# Shaping a minibinder against a DUF1007 family protein

The binder covered a mixed surface on a DUF1007 family protein from Paracoccaceae: a helix bearing aromatic, aliphatic and acidic side chains, and beside it a strand and the loop leading into it. The structures and binding effects described here may be plausible, but all were computed and none was measured.

Target sequence: MPEPRRARFRTGLALAACLSAGSAAAHPHVFIDGGANPVFDAEGRITALQVTWIYDPFTSLYMAEELGLPSDPDTPLSAEERASLARYQTEWAEGFEGDSYLTRDGTPAALSGPLEADAEISEGRVVIRFLRRVETPFRPAPEAEIAVYDPSYYTAYAITDAPEAEGNAAGCSLTLESFEPTQDLAALQQSLFDIPADEDPDQDLGGLFADRIEIRCD

Starting sequence of the 69-residue binder: MSLNEYILASMDRESMEKVLEVVEEVYDEGDYESIEELAEIVKEQLKHDPKITLDQVQYIAEEYVHENQ

Predicted starting complex, target first:
């Protein structure tokens, strides 16, 4: 039985380096929409991120085929199929940081691996949802920031869900800051587009192109 | 917009399914020496479908090969 593949298929990419030397490949290879929303406790502290990954249509088709899922998008997944699909993308390899990040005043906040993962297929796209616990809950005063990105830019994320807070976010505001393609970083982003599919960049620069959610509390 | 994002936006689901199926078959036969050749073989088998371009086939072939090595 083939094992579930991990997010972004990095194992296959490393092996492909020997086979695709002549290919004119480009980054990114996977496109994920969605978001990462803060969950607050009764004291107004961030305790978790609710992460949503909505995979591009081709990656979704490939996952469904790999797992033997129904090809008809109108056929609901069974509970077992949903669990299999969720595991396929949430059994993370060692060293994977989860591509969702929380900072408090420029300092990284530690996040758990994925919890309570669930999956569905909606309009031909695989949708994965999970929580990441904030290991040391805090109130984001004066501010915190959520970013969703793959450091290697193999996967391009876009925050397409409107930012929302769960729980007691009284006195807090959320602002989506979408990456603008016309900013002075466009040339650097273009250089990543030229990296062959079987290679990674020399530096992990994907965060420079990330959509971000600013959180500001009184 | 990346080339891959543009190519992906240009395909409908039916085309993706057709190309993926043929890529899988040719990959399993193994009678090619590069991803470019794999894509050319697949495109030749699908040459009568005007919606399918070599760039689309190349994209899917590259992604499939990287997933299955």
């Amino acid at each position: 039985m083939p094992e579930p593949r991990r997010a972004r298929f990095r194992t296959g990419l490393a092996l492909a380096a020997c086979l695709s030397a002549g290919s004119a490949a480009a980054h990114p290879h996977v496109f994920i929409d969605g978001g990462a929303n803060p969950v607050f406790d009764a004291e107004g502290r961030i305790t978790a991120l609710q992460v949503t990954w909505i995979y591009d249509p081709f990656t979704s088709l490939y996952m469904a085929e790999e797992l033997g899922l129904p090809s008809d998008p109108d056929t609901p997944l069974s509970a077992e199929e949903r669990a299999s699909l969720a595991r396929y993308q949430t059994e993370w390899a060692e060293g994977f940081e989860g591509d969702s990040y929380l900072t408090r005043d420029g300092t990284p906040a530690a996040l758990s691996g994925p919890l309570e993962a669930d999956a569905e297929i909606s309009e031909g796209r695989v949708v994965i949802r999970f929580l990441r616990r904030v290991e040391t809950p805090f109130r984001p005063a004066p501010e915190a920031e959520i970013a969703v990105y793959d450091p290697s830019y193999y996967t391009a994320y876009a925050i397409t869900d409107a930012p929302e807070a769960e729980g007691n976010a009284a006195g807090c505001s959320l602002t989506l800051e979408s990456f603008e393609p016309t900013q002075d970083l466009a040339a650097l982003q273009q250089s990543l587009f030229d990296i062959p599919a079987d290679e990674d960049p020399d530096q992990d620069l994907g965060g420079l192109f990330a959509d971000r959610i600013e959180i500001r509390c009184d | 917009m990346s080339l891959n994002e543009y190519i992906l936006a240009s395909m409908d689901r039916e085309s993706m399914e057709k190309v993926l199926e043929v890529v899988e078959e040719v990959y399993d036969e193994g009678d090619y020496e590069s991803i470019e050749e794999l894509a050319e073989i697949v495109k030749e088998q699908l040459k009568h479908d005007p919606k399918i371009t070599l760039d689309q086939v190349q994209y899917i072939a590259e992604e499939y090969v990287h997933e299955n090595q």

In the starting model, the binder's first helix lay against target Phe31 and the loop before it. Its second and fourth helices gathered around Phe58 and Tyr62 of the target helix, with the second also reaching Leu61 and approaching Glu65. Each variant made one change to the parent sequence, meaning the best design up to that point.

## Helices 2 and 4 around target Phe58 and Tyr62

The first variant changed Tyr59 to Phe in the binder's fourth helix, and predicted affinity fell sharply. Tyr59 had rested against target Phe58, whereas the variant could not be placed reliably on the target. Phenylalanine keeps the ring and lacks only the hydroxyl, which suggested that the hydroxyl mattered, although the starting contacts did not show why.

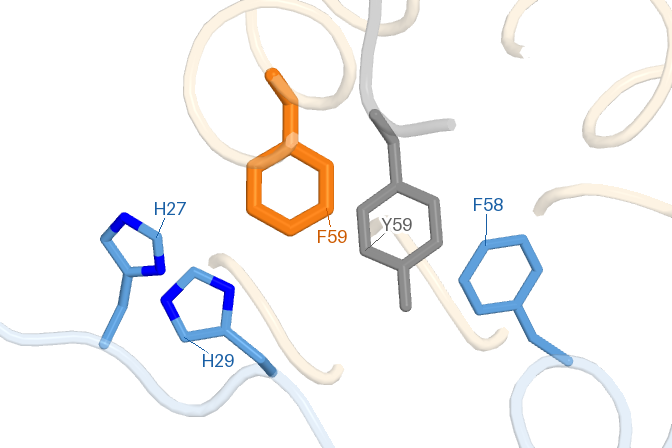
Binder Tyr59 to Phe, with the old side chain in gray, the new one in orange, and target His27, His29 and Phe58 in blue. The close-ups each come from a single predicted structure, whose polar contacts are dashed; the text counts only contacts that most of the models share.

Changing Glu63 to Phe, one turn along the same helix, gave a far poorer predicted binder. The glutamate had hydrogen-bonded to target His29 and touched Phe58. A phenyl ring cannot keep that bond, and no dependable binding arrangement emerged for this sequence.

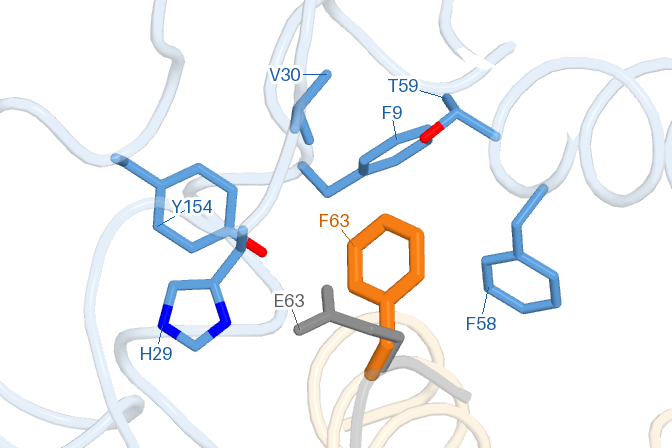
Binder Glu63 to Phe, overlaid on the parent's pose near target His29, Val30, Phe58 and Thr59.

In the second helix, Leu20 to Trp was expected to hurt badly. Leucine had nestled among target Phe58, Leu61 and Tyr62, and with tryptophan the model found no convincing fit. The much larger indole may have been unable to occupy a space that suited a compact hydrophobic side chain.

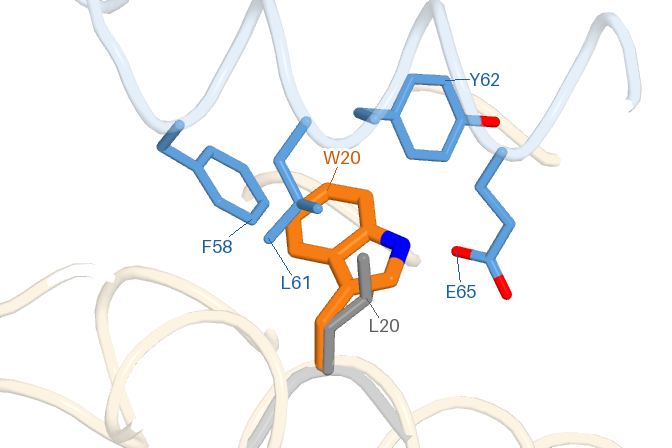
Binder Leu20 to Trp, overlaid on the parent's pose beside target Phe58, Leu61, Tyr62 and Glu65.

Computed binding went far down with Glu67 to Val, near the end of the fourth helix. Glu67 had lain against target Tyr62, while the variant had no well-defined position on the target. Valine is shorter and branches close to the backbone, so it may have cost both reach and helix stability.

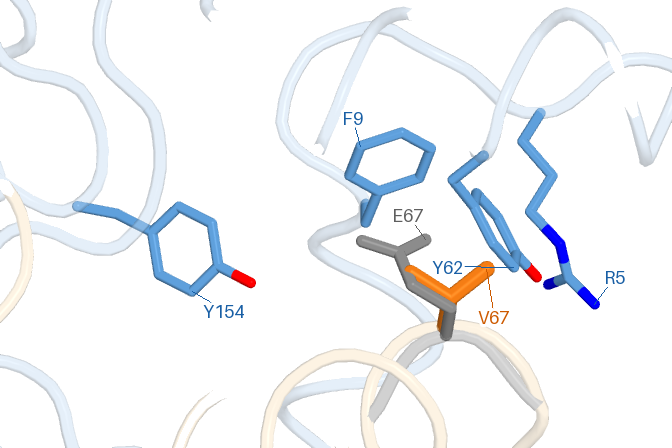
Binder Glu67 to Val, set on the parent's pose with target Arg5, Phe9, Tyr62 and Tyr154.

Glu24 to Phe, in the second helix, was predicted to be very harmful. Glu24 had sat close to target Glu65, an unfavorable pairing of negative charges, yet replacing it with a ring left the complex uncertain. Removing the repulsion was apparently not enough, perhaps because a bulky nonpolar group was a poor neighbor for a carboxylate.

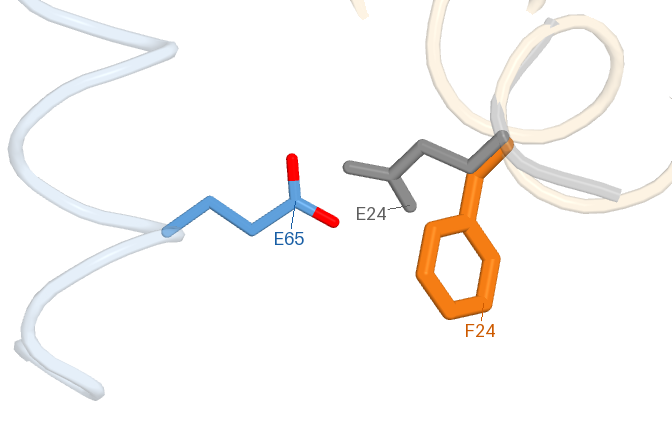
Binder Glu24 to Phe, overlaid on the parent's pose near target Glu65.

With Leu20 to Glu, predicted affinity dropped steeply. No reliable interface replaced the one in which leucine met target Phe58, Leu61 and Tyr62. Burying a carboxylate among these residues would strip it of water without supplying a charged partner, a likely reason for the loss.

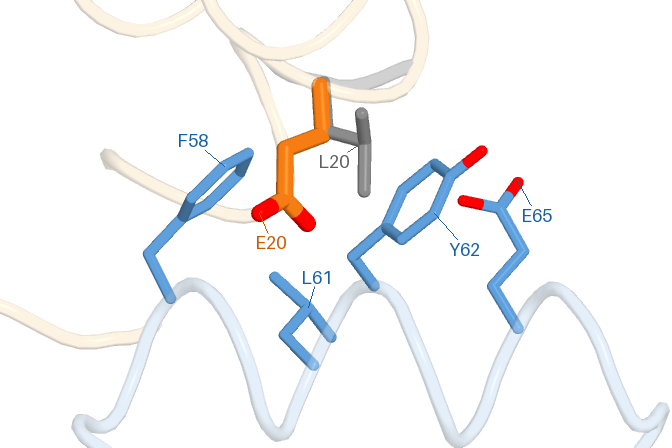
Binder Leu20 to Glu, set on the parent's pose among target Phe58, Leu61, Tyr62 and Glu65.

Leu20 to Tyr also made a much poorer predicted binder. Although tyrosine offered a ring to the hydrophobic patch that leucine had occupied, the variant did not dock convincingly. Together with tryptophan and glutamate, it suggested that this position needed both nonpolar character and modest size.

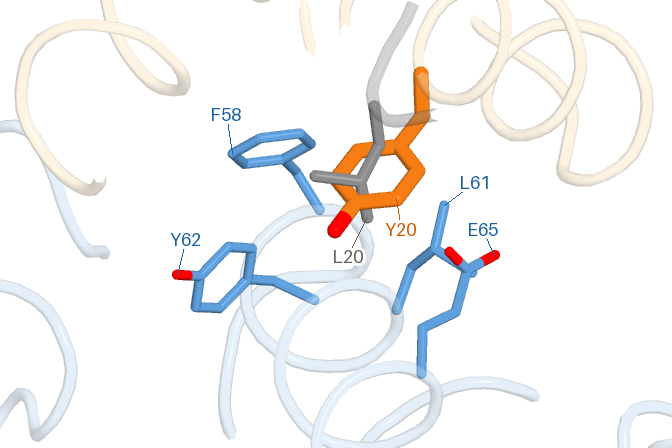
Binder Leu20 to Tyr, shown with target Phe58, Leu61, Tyr62 and Glu65.

## The loop before target Phe31 and the neighboring helix

Asn4 to Tyr, in the binder's first helix, sent computed binding down sharply. Asparagine had hydrogen-bonded to the backbone of target Ala26 and Pro28 while leaning on Phe31. Tyrosine only grazed target Ala24, and the binder shifted, bringing its His66 against target Cys18. That new contact evidently did not make up for a small amide fitted to the loop's backbone.

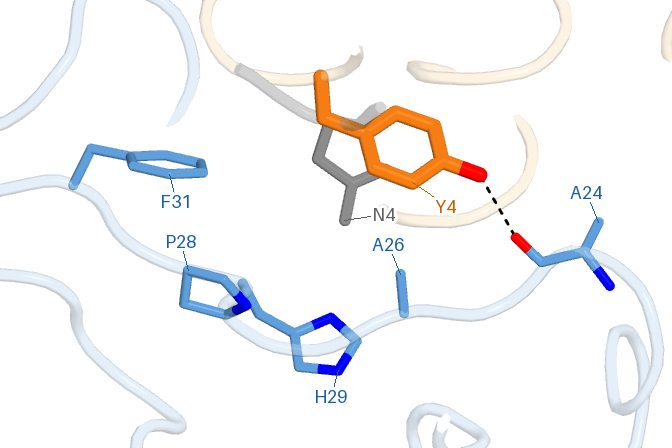
Binder Asn4 to Tyr, shown with target Ala24, Ala26, Pro28, His29 and Phe31.

The change of Met16 to Val, in the second helix, was expected to hurt greatly. Methionine had stretched to target Pro57 and Phe58, but the valine variant's placement was unresolved. A short, branched side chain probably could not cover the surface reached by a long, flexible one.

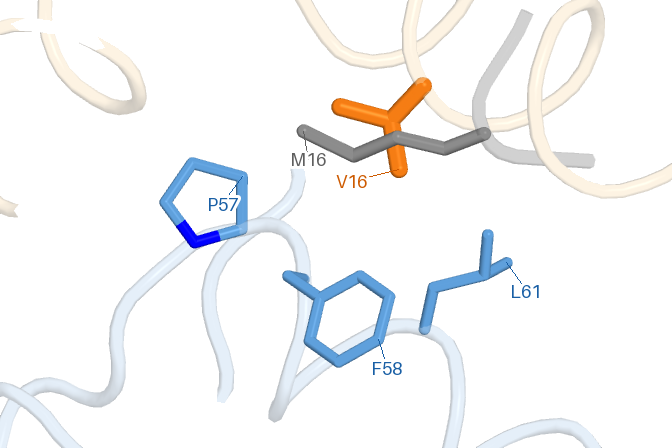
Binder Met16 to Val, beside target Pro57, Phe58 and Leu61.

Predicted affinity fell a long way when Glu67 was changed to Ala. The parent's contact with target Tyr62 gave way to a model too uncertain to interpret. Because alanine favors helices, poor helix formation could not readily explain both this result and that of valine. Loss of glutamate's length or charge was the more consistent inference.

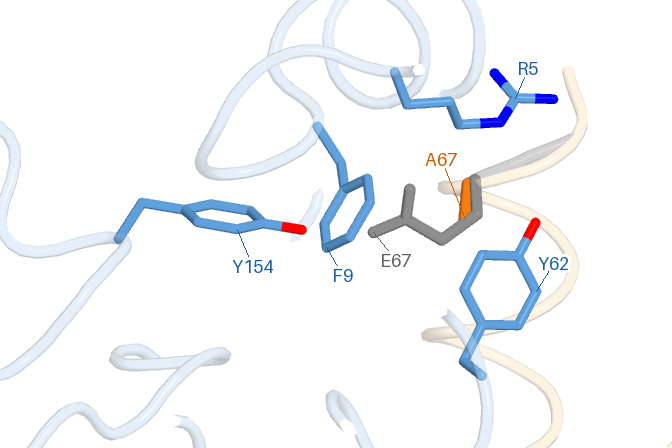
Binder Glu67 to Ala, overlaid on the parent's pose with target Arg5, Phe9, Tyr62 and Tyr154.

Asn4 to Val was predicted to be strongly harmful. Valine is close to asparagine in size, but its side chain cannot hydrogen-bond to the backbone of target Ala26 and Pro28, and no trustworthy complex resulted. As with tyrosine, the missing amide seemed the likely cause. The starting design remained the parent sequence.

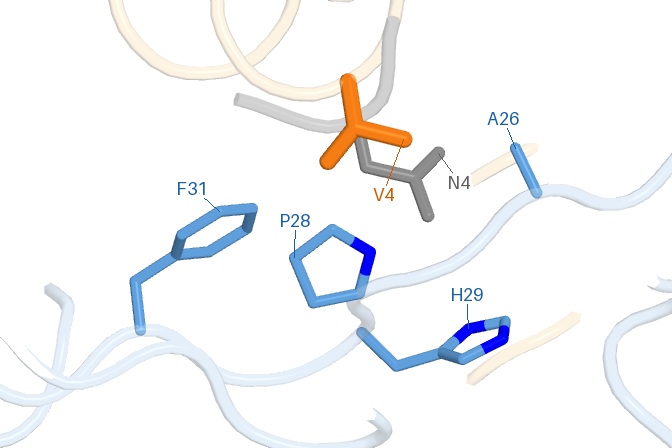
Binder Asn4 to Val, set on the parent's pose near target Ala26, Pro28, His29 and Phe31.

## Binder glutamates near target Glu65, His29 and Phe31

Glu17 to Lys, in the second helix, produced a better predicted binder. Glutamate had touched target Leu61, whereas lysine formed a salt bridge with target Glu65 as the binder shifted position. Reversing the charge plausibly suited this acidic stretch of the target helix. The Lys17 variant became the parent sequence.

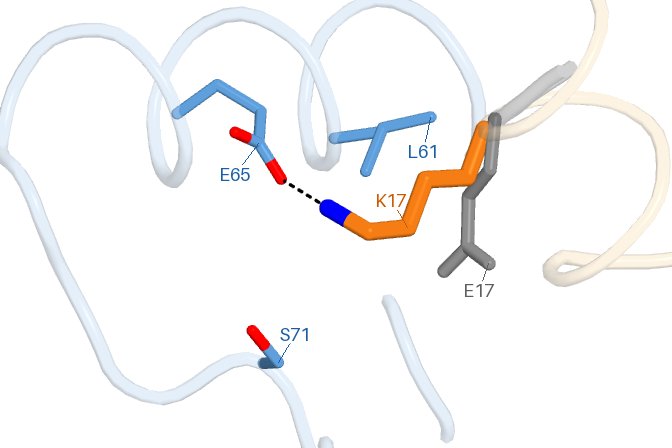
Binder Glu17 to Lys, shown with target Leu61, Glu65 and Ser71.

On that new parent, Glu63 to Asp drove computed binding far down. Glutamate had hydrogen-bonded to target His29 and lain against both it and Phe58, while the aspartate variant found no settled placement. The charge was unchanged, so a side chain one carbon shorter may simply have failed to reach those residues.

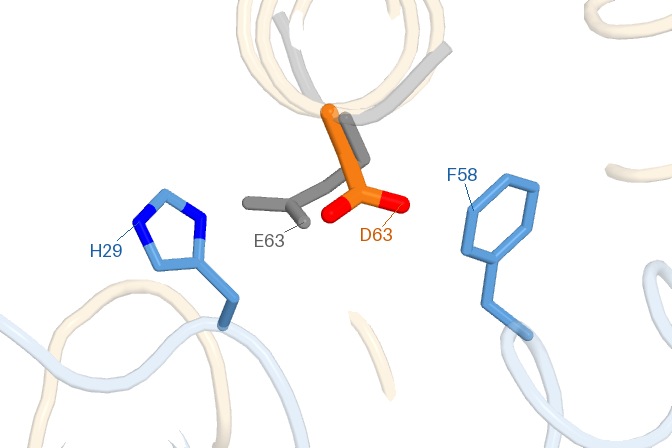
Binder Glu63 to Asp, overlaid on the parent's pose beside target His29 and Phe58.

The same shortening in the first helix, Glu5 to Asp, was expected to hurt severely. Both side chains touched target Phe31, although the binder moved in the variant. The contacts did not explain so large a loss, and Glu5 was retained.

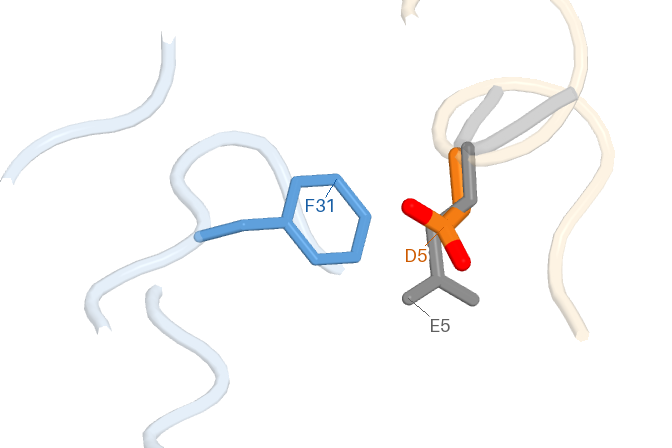
Binder Glu5 to Asp near target Phe31, with the parent overlaid on the variant's pose.

Predicted affinity rose with Glu24 to Lys. In the Lys17 parent, Glu24 had no consistent target contact, but lysine made a salt bridge to target Glu65, again with a shift of the binder. Phenylalanine had also removed the negative charge here, though in a different parent, so the benefit probably came from supplying a positive one. The parent sequence now carried Lys17 and Lys24.

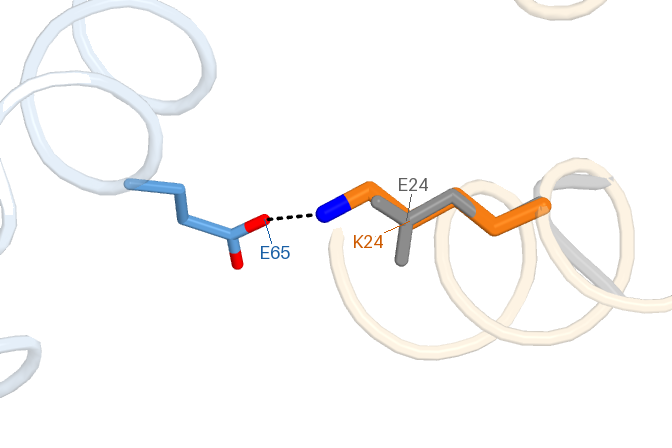
Binder Glu24 to Lys near target Glu65, with the parent overlaid on the variant's pose.

## Helix 4 between target His29 and Phe58

Glu63 to Phe was tried again on this parent, and computed binding went up greatly. The hydrogen bond from position 63 to target His29 was lost, but the ring settled among target Val30, Phe58, Thr59 and Tyr62, a largely nonpolar setting suited to it. As the binder shifted, its Tyr59 came against target His29 and hydrogen-bonded to that residue's backbone. Binder Leu20 traded target Leu61 for Tyr62.

The identical change had been predicted to be very harmful in the starting design, which differed only in lacking the two lysines. Their attraction to the target may have positioned the binder so that the ring could fit, though neither lysine was tested alone with it. Phe63 joined the parent sequence.

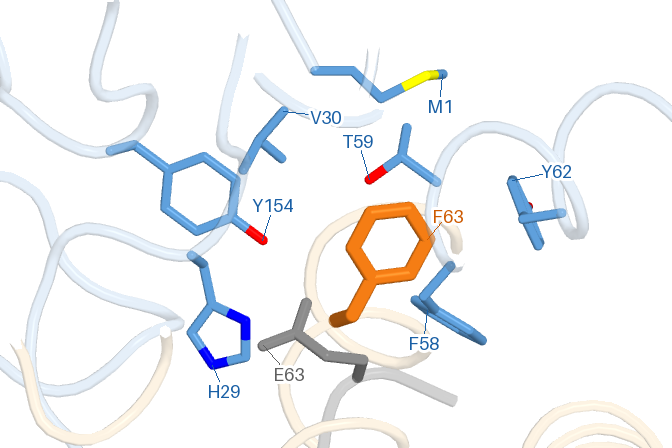
Binder Glu63 to Phe, shown with target His29, Val30, Phe58, Thr59 and Tyr62.

Next door, Glu62 to Tyr was predicted to be harmless, with no clear benefit. Glutamate had touched target Ala25 and hydrogen-bonded to His29, while tyrosine lay against target Ala197 instead. Elsewhere, binder Ser2 met target Pro28, and binder Asn4 and the Tyr59 backbone gained hydrogen bonds to His29. The gains and losses may have balanced, and the parent kept Glu62.

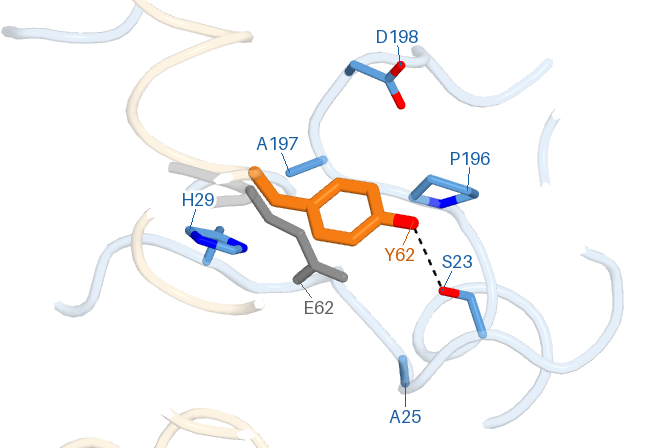
Binder Glu62 to Tyr, shown with target Ser23, Ala25, His29 and Ala197.

Changing Ile60 to Phe left predicted affinity about level. Either hydrophobic side chain rested on target Phe58. Binder Leu20 regained target Leu61, but binder Tyr59 lost its contact with Phe58 and binder Glu62 no longer pressed against His29. The larger ring seemed to redistribute the packing without improving it, and the change was not carried forward.

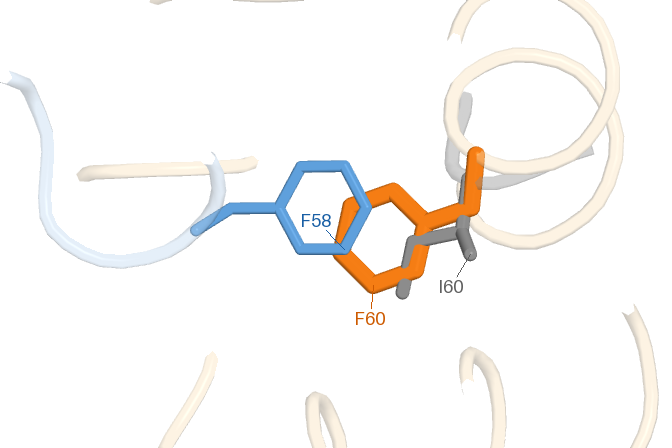
Binder Ile60 to Phe, beside target Phe58.

## The interface as a whole

The best design combined Glu17 to Lys, Glu24 to Lys and Glu63 to Phe. It was a far better predicted binder than the start, and its interface was modelled with confidence. In that model, Lys24 formed salt bridges with target Glu65 and Glu66, while Lys17 lay against target Leu61 and no longer bridged to Glu65.

Sequence of the best design: MSLNEYILASMDRESMKKVLEVVKEVYDEGDYESIEELAEIVKEQLKHDPKITLDQVQYIAEFYVHENQ

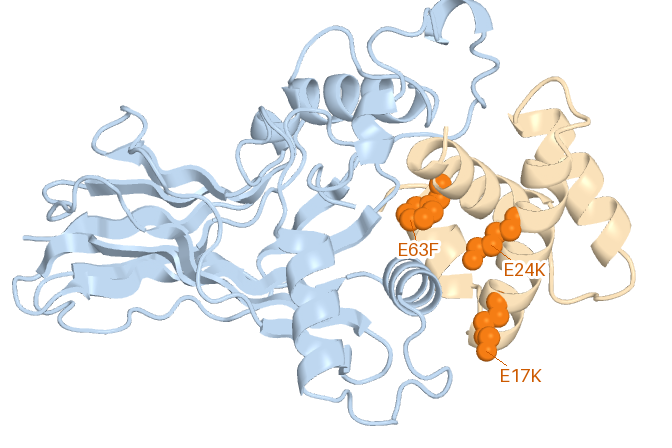
The whole final complex, with the target in pale blue, the binder in pale orange, and the side chains that differ from the start as orange spheres.

The predictions favored a binder that surrounded target Phe58 and Tyr62 with well-fitted hydrophobic side chains: a long methionine at 16, a compact leucine at 20 and, once both lysines were present, phenylalanine at 63. Near target Glu65 and Glu66, they favored positive charge at binder positions 17 and 24. Along the target loop, they favored groups able to hydrogen-bond to its backbone, namely the amide of Asn4 and probably the hydroxyl of Tyr59. Glutamate was preferred at binder positions 5 and 67 over the shorter replacements tried, while positions 60 and 62 each accepted an aromatic ring without predicted gain.

The changes to avoid, by these predictions, were large rings or negative charge at binder position 20, phenylalanine at 24, loss of the polar groups at 4 and 59, and shorter side chains at 5, 16, 63 and 67. They also weighed against placing Phe63 in a binder that still had glutamates at both 17 and 24.